Side-chain swaps in an antibody against a Methylobacterium LprI family protein

The target is a lysozyme inhibitor LprI family protein from Methylobacterium.

Target sequence: MDDAEVGLAKAQDARQAKLDPNGRRNLDPAQKAWRRFRDLECQLETGYDAEHPDRNGSIMPMLIEECETAMTERRTRDLTDQLACPGGDMSCER

Starting antibody Fv, numbered sequentially along each chain: VH: EVQLQQSGTVLARPGASVKMSCEASGYTQKFGAFHWVKQRPGQGLEWIGAIATYKGGTSYIQKFKGKAKLTAVTSTTSVYMELSSLTNEDSAVYYCTLLDPKVQKNYWGQGTLVTVSA VL: EIVLTQSPVTLSVTPGDSVSLSCRASRDVGKLLHWFQQTSHESPRLLIKYAKELSSGIPSRFSGSGSGTDFTLSINSVETEDFGMYFCQQRFDLQVTFGGGTKLEIK

Here is the predicted structure of the unmutated complex.
């Protein structure tokens, strides 16, 4: 998990360095929204029970960490794919 | 439908190691943990440990630390258990089992019989 | 690690009897206590999850109760397919444990 967060931070810095002023203004809100999405998606994908937290078994923290790592690594790739892709953001992602 | 298929019967000598496998077919969830359970003839169930399948995080009961080693290939539905320094006490059926955390369904493999004899 | 003590070790009954099997945990496990059945030469199967909830496909003659340290599996009107071993399991601690089992056998 810590390694995935370091990788994401590096990818975010690299992307920010290549953005114009408008892109830089948009990046931070996009990352904040993505972090909220990651948290909720990992609750969904692991079966985490927020209504009854005492029902989440001892393995649940490990499953959450696995999911968060996977999504963070995916986000890292999403942020860096634009750096290597000829034709820019629209041609590589869509 | 999810099925857990385990590798075949092992005949081994004392002091050797054995590596057995468990493969889930039809399991489509990205995150889960495989548990391993030992059962000697006529005896109860002993939990050995568990492995999460994305990064291979593991947990073991104290008795099996250093005895059992669980591995998985990242993002696969195949997991492995290696038992080292085999003795007659290791002769047992070894089960893998999986709880799907989203639907709370539990799946068991057919077991792998390990027989250790001189 | 958390020790689960099952009693009785063996329970001899006639089909149609109603029975209760006990599981006591060495410390509070909340409701993170599950019951498994193992009949003759087969892999175990999950009967009861979270102390009280029937697993999919389990007949309603099975029920569970309890929380904390004292748990009970009940079988209302035992059928011939019910004879075998019953194990409780806790998932409260990262080191998961099973009880020693109760053998349900025909009298």
């Amino acid at each position: 998990m810590d390694d995935a967060e370091v990788g994401l931070a590096k990818a975010q810095d690299a992307r920010q360095a290549k953005l114009d002023p408008n892109g830089r203004r948009n990046l931070d809100p996009a990352q904040k929204a993505w972090r909220r999405f990651r948290d909720l998606e990992c609750q969904l994908e692991t079966g985490y029970d927020a209504e009854h937290p005492d029902r989440n078994g001892s393995i649940m923290p490990m499953l959450i960490e696995e999911c968060e790592t996977a999504m963070t690594e995916r986000r890292t790739r999403d942020l860096t794919d634009q750096l290597a892709c000829p034709g820019g953001d629209m041609s590589c992602e869509r | 439908e999810v099925q857990l298929q385990q590798s075949g019967t092992v005949l081994a000598r004392p002091g050797a190691s054995v590596k057995m496998s468990c493969e889930a077919s039809g399991y489509t969830q990205k995150f889960g943990a495989f548990h391993w359970v030992k059962q000697r003839p006529g005896q109860g169930l002993e939990w050995i440990g568990a492995i999460a399948t994305y990064k291979g995080g593991t947990s073991y009961i104290q008795k099996f630390k250093g005895k059992a080693k669980l591995t998985a290939v990242t993002s696969t539905t195949s997991v492995y258990m290696e038992l080292s320094s085999l003795t007659n006490e290791d002769s047992a059926v070894y089960y893998c089992t999986l709880l799907d955390p989203k639907v709370q369904k539990n799946y068991w493999g057919q077991g792998t019989l390990v027989t250790v004899s001189a | 690690e958390i020790v689960l003590t099952q009693s009785p070790v063996t329970l001899s009954v006639t089909p149609g009897d109603s029975v209760s099997l006990s599981c006591r945990a060495s410390r509070d496990v909340g409701k993170l206590l599950h019951w498994f059945q193992q009949t003759s030469h087969e892999s175990p199967r999950l009967l009861i999850k979270y102390a009280k909830e029937l697993s999919s496909g389990i007949p309603s003659r099975f029920s569970g109760s309890g929380s904390g340290t004292d748990f009970t599996l009940s079988i209302n009107s035992v059928e011939t397919e019910d004879f075998g071993m019953y194990f409780c399991q806790q998932r409260f601690d990262l080191q998961v444990t099973f009880g020693g089992g109760t053998k349900l056998e025909i009298k």

All structures and binding effects described here are predicted by computer, and none has been measured in a laboratory.

1. Light Q95, in CDR-L3, makes no lasting contact with the target. What does light Q95P do? Result: The mutant comes out ahead in the prediction and becomes the current lead. Proline makes no lasting contact either, and a backbone hydrogen bond from light D93 to target S58 disappears. The contacts do not explain the gain, though proline may steady the loop.

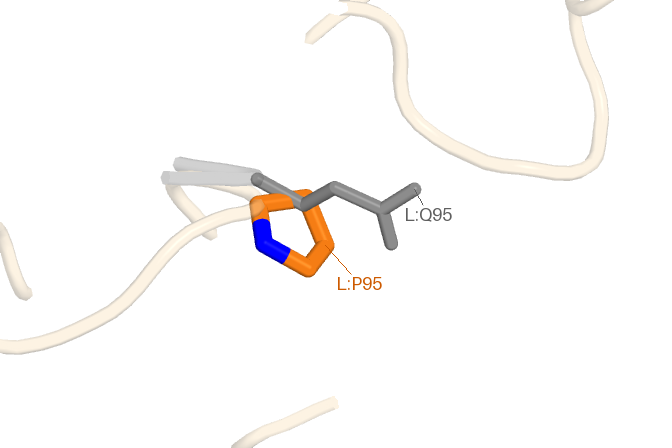
Light Q95P, old side chain gray and new orange, with no target residue (blue in other close-ups) near enough to draw. Only one of the repeated predictions is pictured each time, with dashes for its possible hydrogen bonds; a bond that most other predictions lack is treated as absent in the text.

2. Heavy A50, in CDR-H2, grazes target I59. How does heavy A50M fare? Result: The swap is predicted to be very harmful and is dropped. The antibody can no longer be placed reliably on the target, perhaps because methionine needs more room than this position offers.

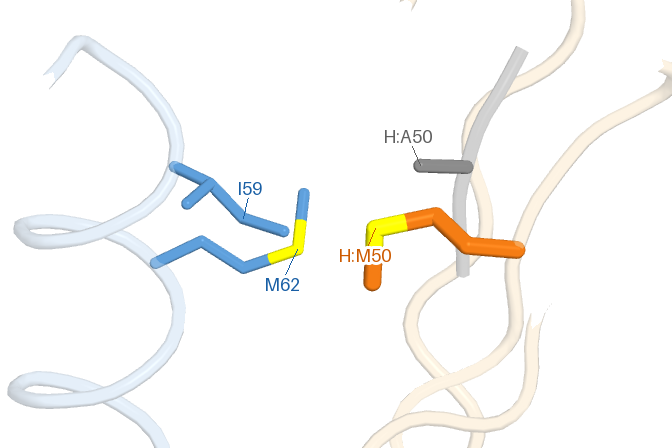
Heavy A50M beside target I59 and M62.

3. Heavy G32 lightly touches target L63, heavy G57 brushes target M62 and E66, and light V96 just reaches target S58. What follows from heavy G32N, heavy G57S and light V96E together? Result: This mutant comes out far ahead in the prediction and takes over as the current lead. Heavy S57 packs against target M62 and hydrogen-bonds to target E66 through both backbone and side chain. Light E96 hydrogen-bonds to target S58, while heavy N32 stays marginal. Nearby, heavy A33 settles against target I59, and the heavy G56 backbone bonds to target E66. Pairing hydroxyls with carboxylates probably helps, but no single swap can take the credit.

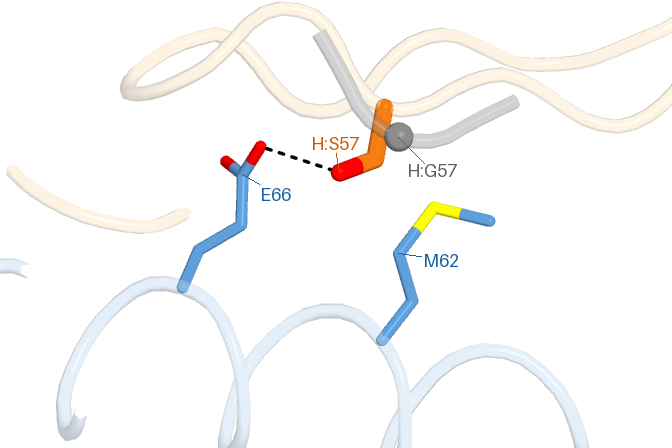
Heavy G57S with target M62 and E66.

4. Heavy K55 lies against target E66 and T69, its backbone hydrogen-bonded to that glutamate. Does heavy K55L matter? Result: The swap is predicted to be harmless, and the current lead stands. Leucine keeps those contacts, and light Y50 gains a hydrogen bond to the target R55 backbone. The lysine's charge seems dispensable in this setting.

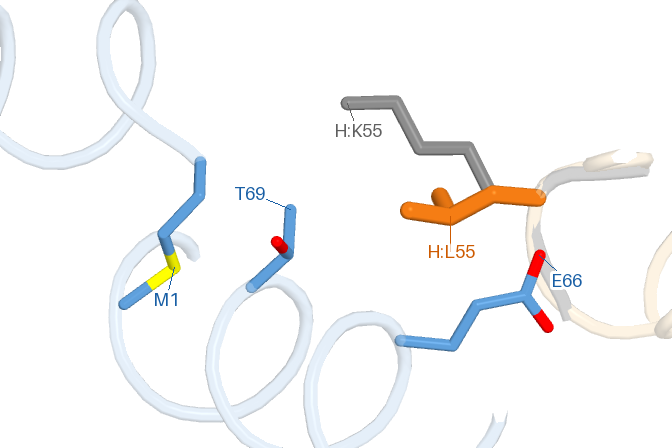
Heavy K55L near target E66 and T69.

5. Heavy A52 packs against target M62 and E66, while heavy S57 touches the former and hydrogen-bonds to the latter. What happens with heavy A52H and S57D? Result: The pair comes out far behind in the prediction and is discarded. The antibody shifts, heavy H52 keeps only target M62, and heavy D57 has no steady partner. CDR-H1 also loses packing against target E45 and I59. Histidine may crowd the helix, and aspartate may repel target E66.

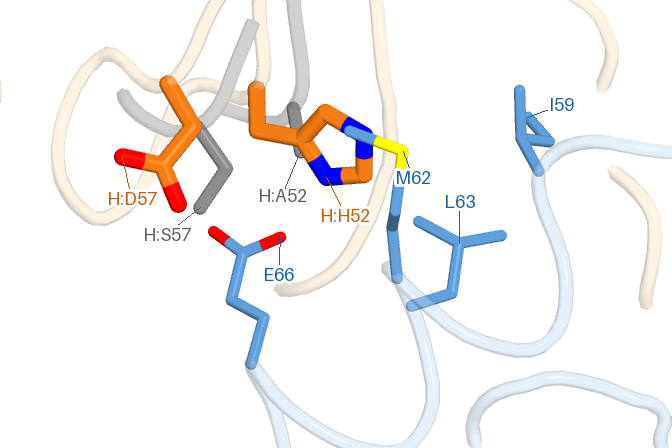
Heavy A52H and S57D among target I59, M62, L63 and E66.

6. Heavy F31 covers target E45, E66, C67 and A70, and light Y50 rests against target R55. What is the effect of heavy F31K with light Y50T? Result: These swaps are predicted to be very harmful, so neither stays. Heavy K31 forms a salt bridge with target E45 but gives up target E66 and A70, and light T50 loses touch with the target. The new charge pair apparently cannot replace the packing of the aromatic rings.

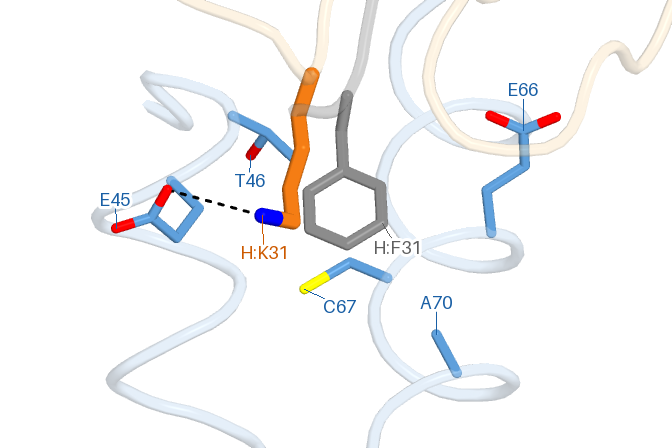
Heavy F31K with target E45, E66, C67 and A70.

7. Light L32 contacts target R55 and G57, while light F92 skims target S58 and light L94 packs against it. How do light L32I, F92G and L94F fare? Result: The mutant comes out behind in the prediction and is set aside. Light I32 now meets target D54 and R55, and light G92 and F94 only brush target S58. Looser packing or a more flexible CDR-L3 could be responsible.

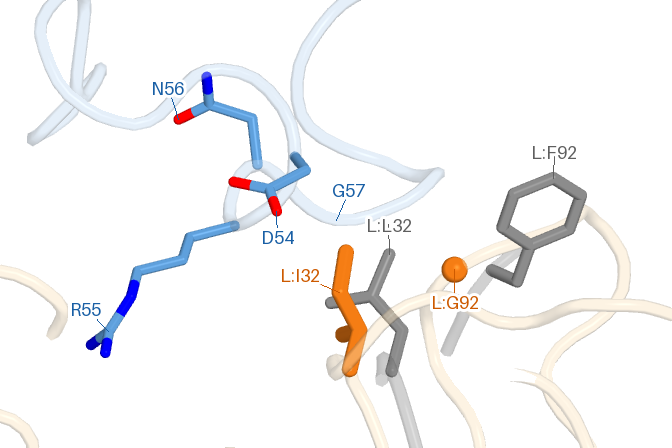
Light L32I and F92G near target D54, R55, N56 and G57.

8. The heavy G56 backbone hydrogen-bonds to target E66, and light F92 and D93 graze target S58. What comes of heavy G56T with light F92W and D93P? Result: The prediction puts this mutant far behind the current lead. Heavy T56 keeps the bond, light W92 packs against target S58, and light P93 stays peripheral. Light Y50 bonds to the target R55 backbone, but heavy A33 loses target I59. These contacts hardly explain so large a drop; removing glycine or adding proline may strain a loop.

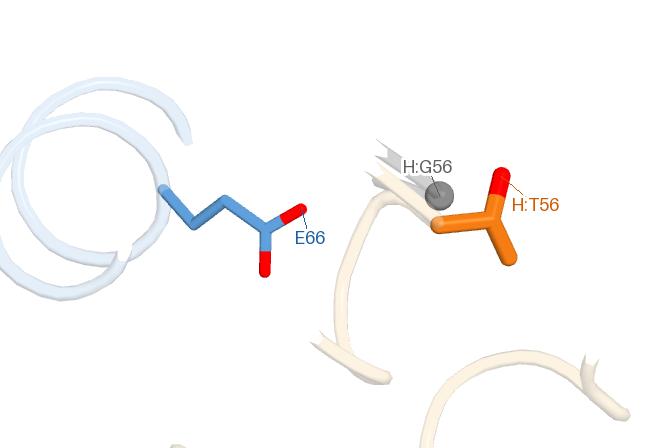
Heavy G56T beside target E66.

9. Heavy N32 brushes target L63, heavy K55 contacts target E66 and T69, and light L94 rests on target S58. What do heavy N32P, heavy K55L and light L94Y do together? Result: The mutant comes out level in the prediction and is not adopted. Heavy P32 remains marginal, heavy L55 adds target E65, and light Y94 adds target I59 and M62. Heavy K30 and A50 gain contacts while heavy H35, G56 and S57 lose some, so the changes may cancel.

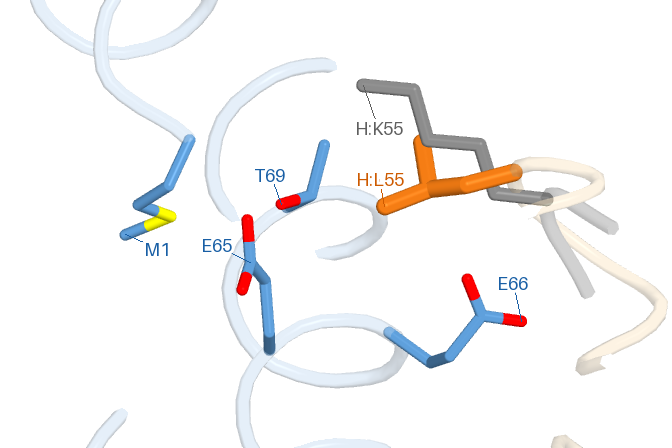
Heavy K55L with target E65, E66 and T69.

10. Light L94 packs against target S58, and light E96 hydrogen-bonds to it. What about light L94N with E96Y? Result: Predicted to be very harmful, the pair is dropped. No trustworthy bound arrangement emerges, so the cause is uncertain. Tyrosine may be too bulky to replace the glutamate, or asparagine may pack less well than leucine.

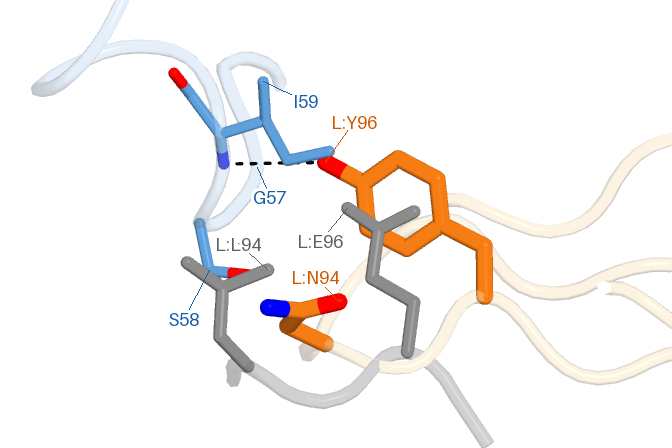
Light E96Y and L94N near target G57, S58 and I59.

11. Heavy K102, in CDR-H3, lies against target E45, and light F92 skims target S58. How do heavy K102H and light F92K compare with the current lead? Result: They are predicted to be harmless but bring no gain, and are not kept. Heavy H102 hydrogen-bonds to the backbone of target L44 and G47 and packs against target T46 and G47, while light K92 stays marginal. One set of contacts seems to substitute for another.

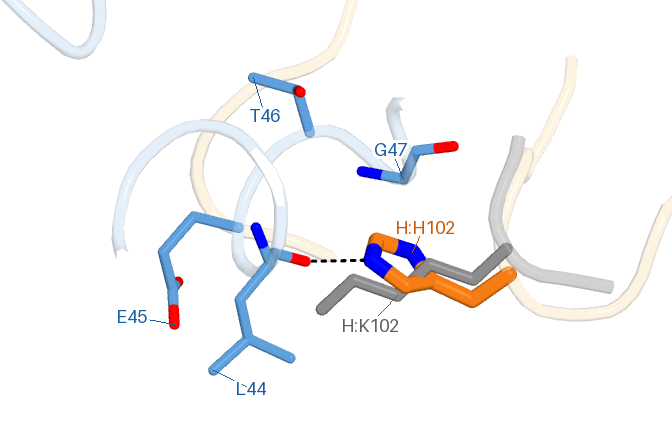
Heavy K102H beside target L44, E45, T46 and G47.

12. Heavy Y54 packs against target E66 and A70 and hydrogen-bonds to target E66 and E73. Heavy P101 just reaches target T46, G47 and M60. What follows from heavy Y54A and P101H? Result: The mutant comes out ahead in the prediction and is the new current lead. Heavy A54 loses target A70 and E73 but keeps its packing and backbone bond with target E66. Heavy H101 packs against target M60. A ring against methionine may outweigh the tyrosine's lost contacts, though neither swap is tested alone.

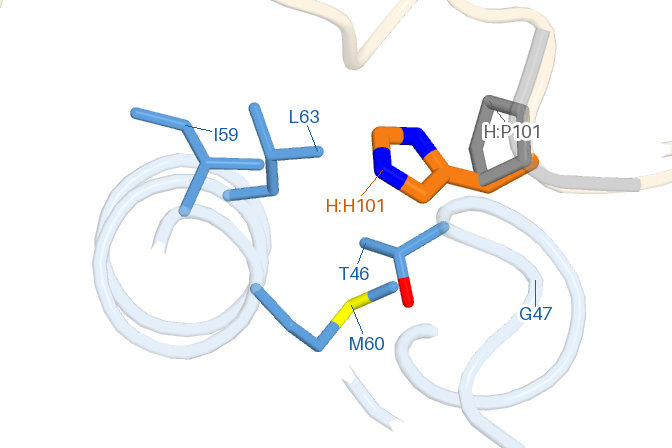
Heavy P101H with target T46, G47 and M60.

13. Heavy S57 touches target M62 and E66, bonding to the glutamate through backbone and side chain. What does heavy S57H change? Result: The prediction is about even, so serine stays. Histidine reproduces these contacts, suggesting that either hydrogen-bond donor serves. Elsewhere, heavy K30 comes near the like charge of target R74.

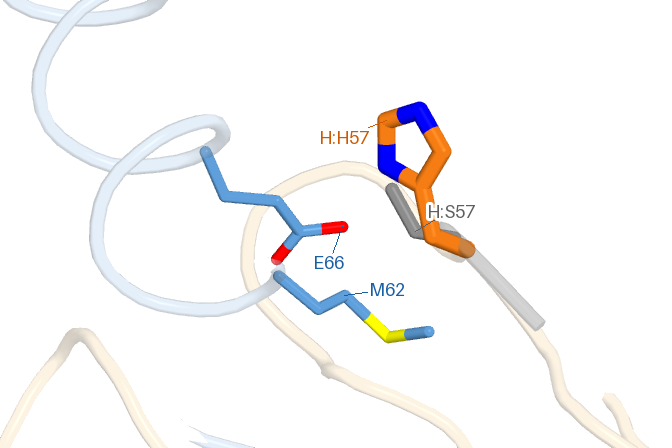
Heavy S57H beside target M62 and E66.

14. Heavy F31 packs against target E45, E66 and C67. Heavy K55 contacts target E66 and, in the current lead, forms a salt bridge with target E73. How do heavy F31K and K55G fare? Result: Together they are predicted to be harmful and are left out. Heavy K31 loses target E66, and heavy G55 retains only its backbone bond to that residue. Reduced packing and the missing salt bridge are plausible causes.

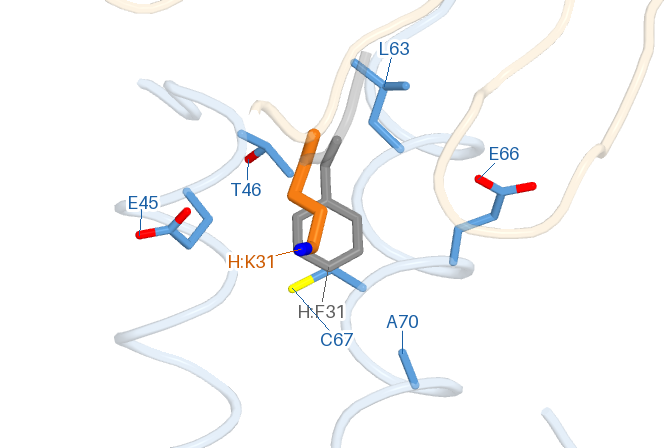
Heavy F31K among target E45, E66 and C67.

15. Heavy A33 sits against target I59, heavy K55 engages target E66 and E73, and light F92 grazes target S58. What happens with heavy A33D, heavy K55P and light F92E? Result: This mutant falls far behind in the prediction and is discarded. Heavy D33 puts a charge against hydrophobic target I59 and L63. Heavy P55, lacking an amide hydrogen, loses the backbone bond to target E66, and the salt bridge goes too. Either swap could be costly. Heavy A54 and S57 also stop packing against target E66, while light E92 remains peripheral.

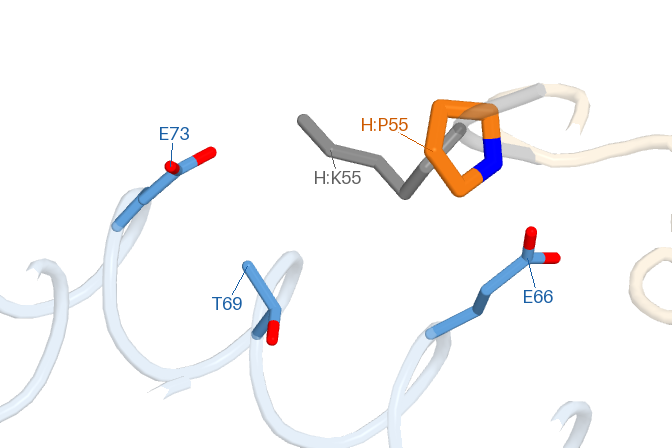
Heavy K55P near target E66, T69 and E73.

16. Light L94 rests against target S58. What does light L94Y do alone? Result: The swap is predicted to be very harmful, and leucine stays. Tyrosine reaches target S58, I59 and M62, as it does in mutant 9, so its contacts do not explain the loss. Its effect probably depends on the surrounding sequence, which differs between these mutants.

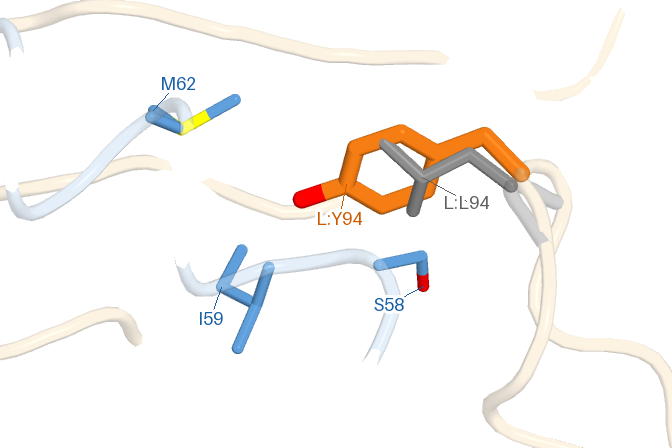
Light L94Y with target S58, I59 and M62.

The best design is mutant 12, which comes out far ahead of the start in the prediction and has a confidently modelled interface. It carries heavy G32N, Y54A, G57S and P101H, with light Q95P and V96E.

Final sequence: VH: EVQLQQSGTVLARPGASVKMSCEASGYTQKFNAFHWVKQRPGQGLEWIGAIATAKGSTSYIQKFKGKAKLTAVTSTTSVYMELSSLTNEDSAVYYCTLLDHKVQKNYWGQGTLVTVSA VL: EIVLTQSPVTLSVTPGDSVSLSCRASRDVGKLLHWFQQTSHESPRLLIKYAKELSSGIPSRFSGSGSGTDFTLSINSVETEDFGMYFCQQRFDLPETFGGGTKLEIK

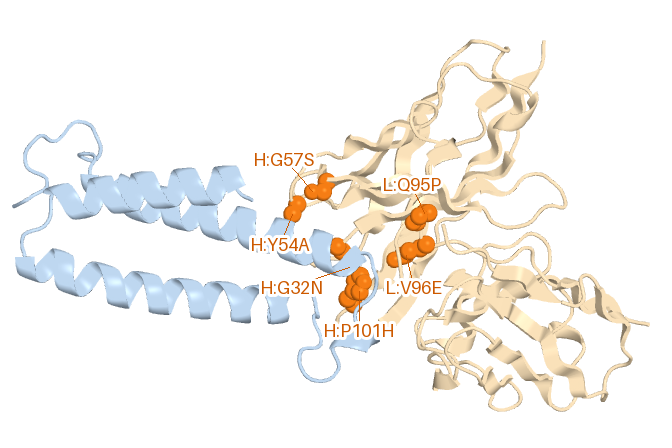
The final complex, with the target pale blue, the antibody pale orange and side chains changed from the start as orange spheres.

The predictions favor a binder that surrounds target E66 with backbone hydrogen bonds from heavy 54 to 57, plus a side-chain donor such as serine or histidine at heavy 57. Near the hydrophobic stretch from target I59 to L63, they favor small residues at heavy 33, 50 and 52, with histidine at heavy 35 and 101. An aromatic heavy 31 covers target E45 and C67, while light L32, Y50 and E53 give target R55 packing and an opposite charge. Target S58 is held by the light R91 backbone, leucine at light 94 and glutamate at light 96.

The predictions argue against bulk at heavy 50 and make aromatics at light 94 a risk. On the weaker evidence of combined swaps, they also disfavor acids at heavy 33 or 57, lysine at heavy 31, and proline or glycine at heavy 55.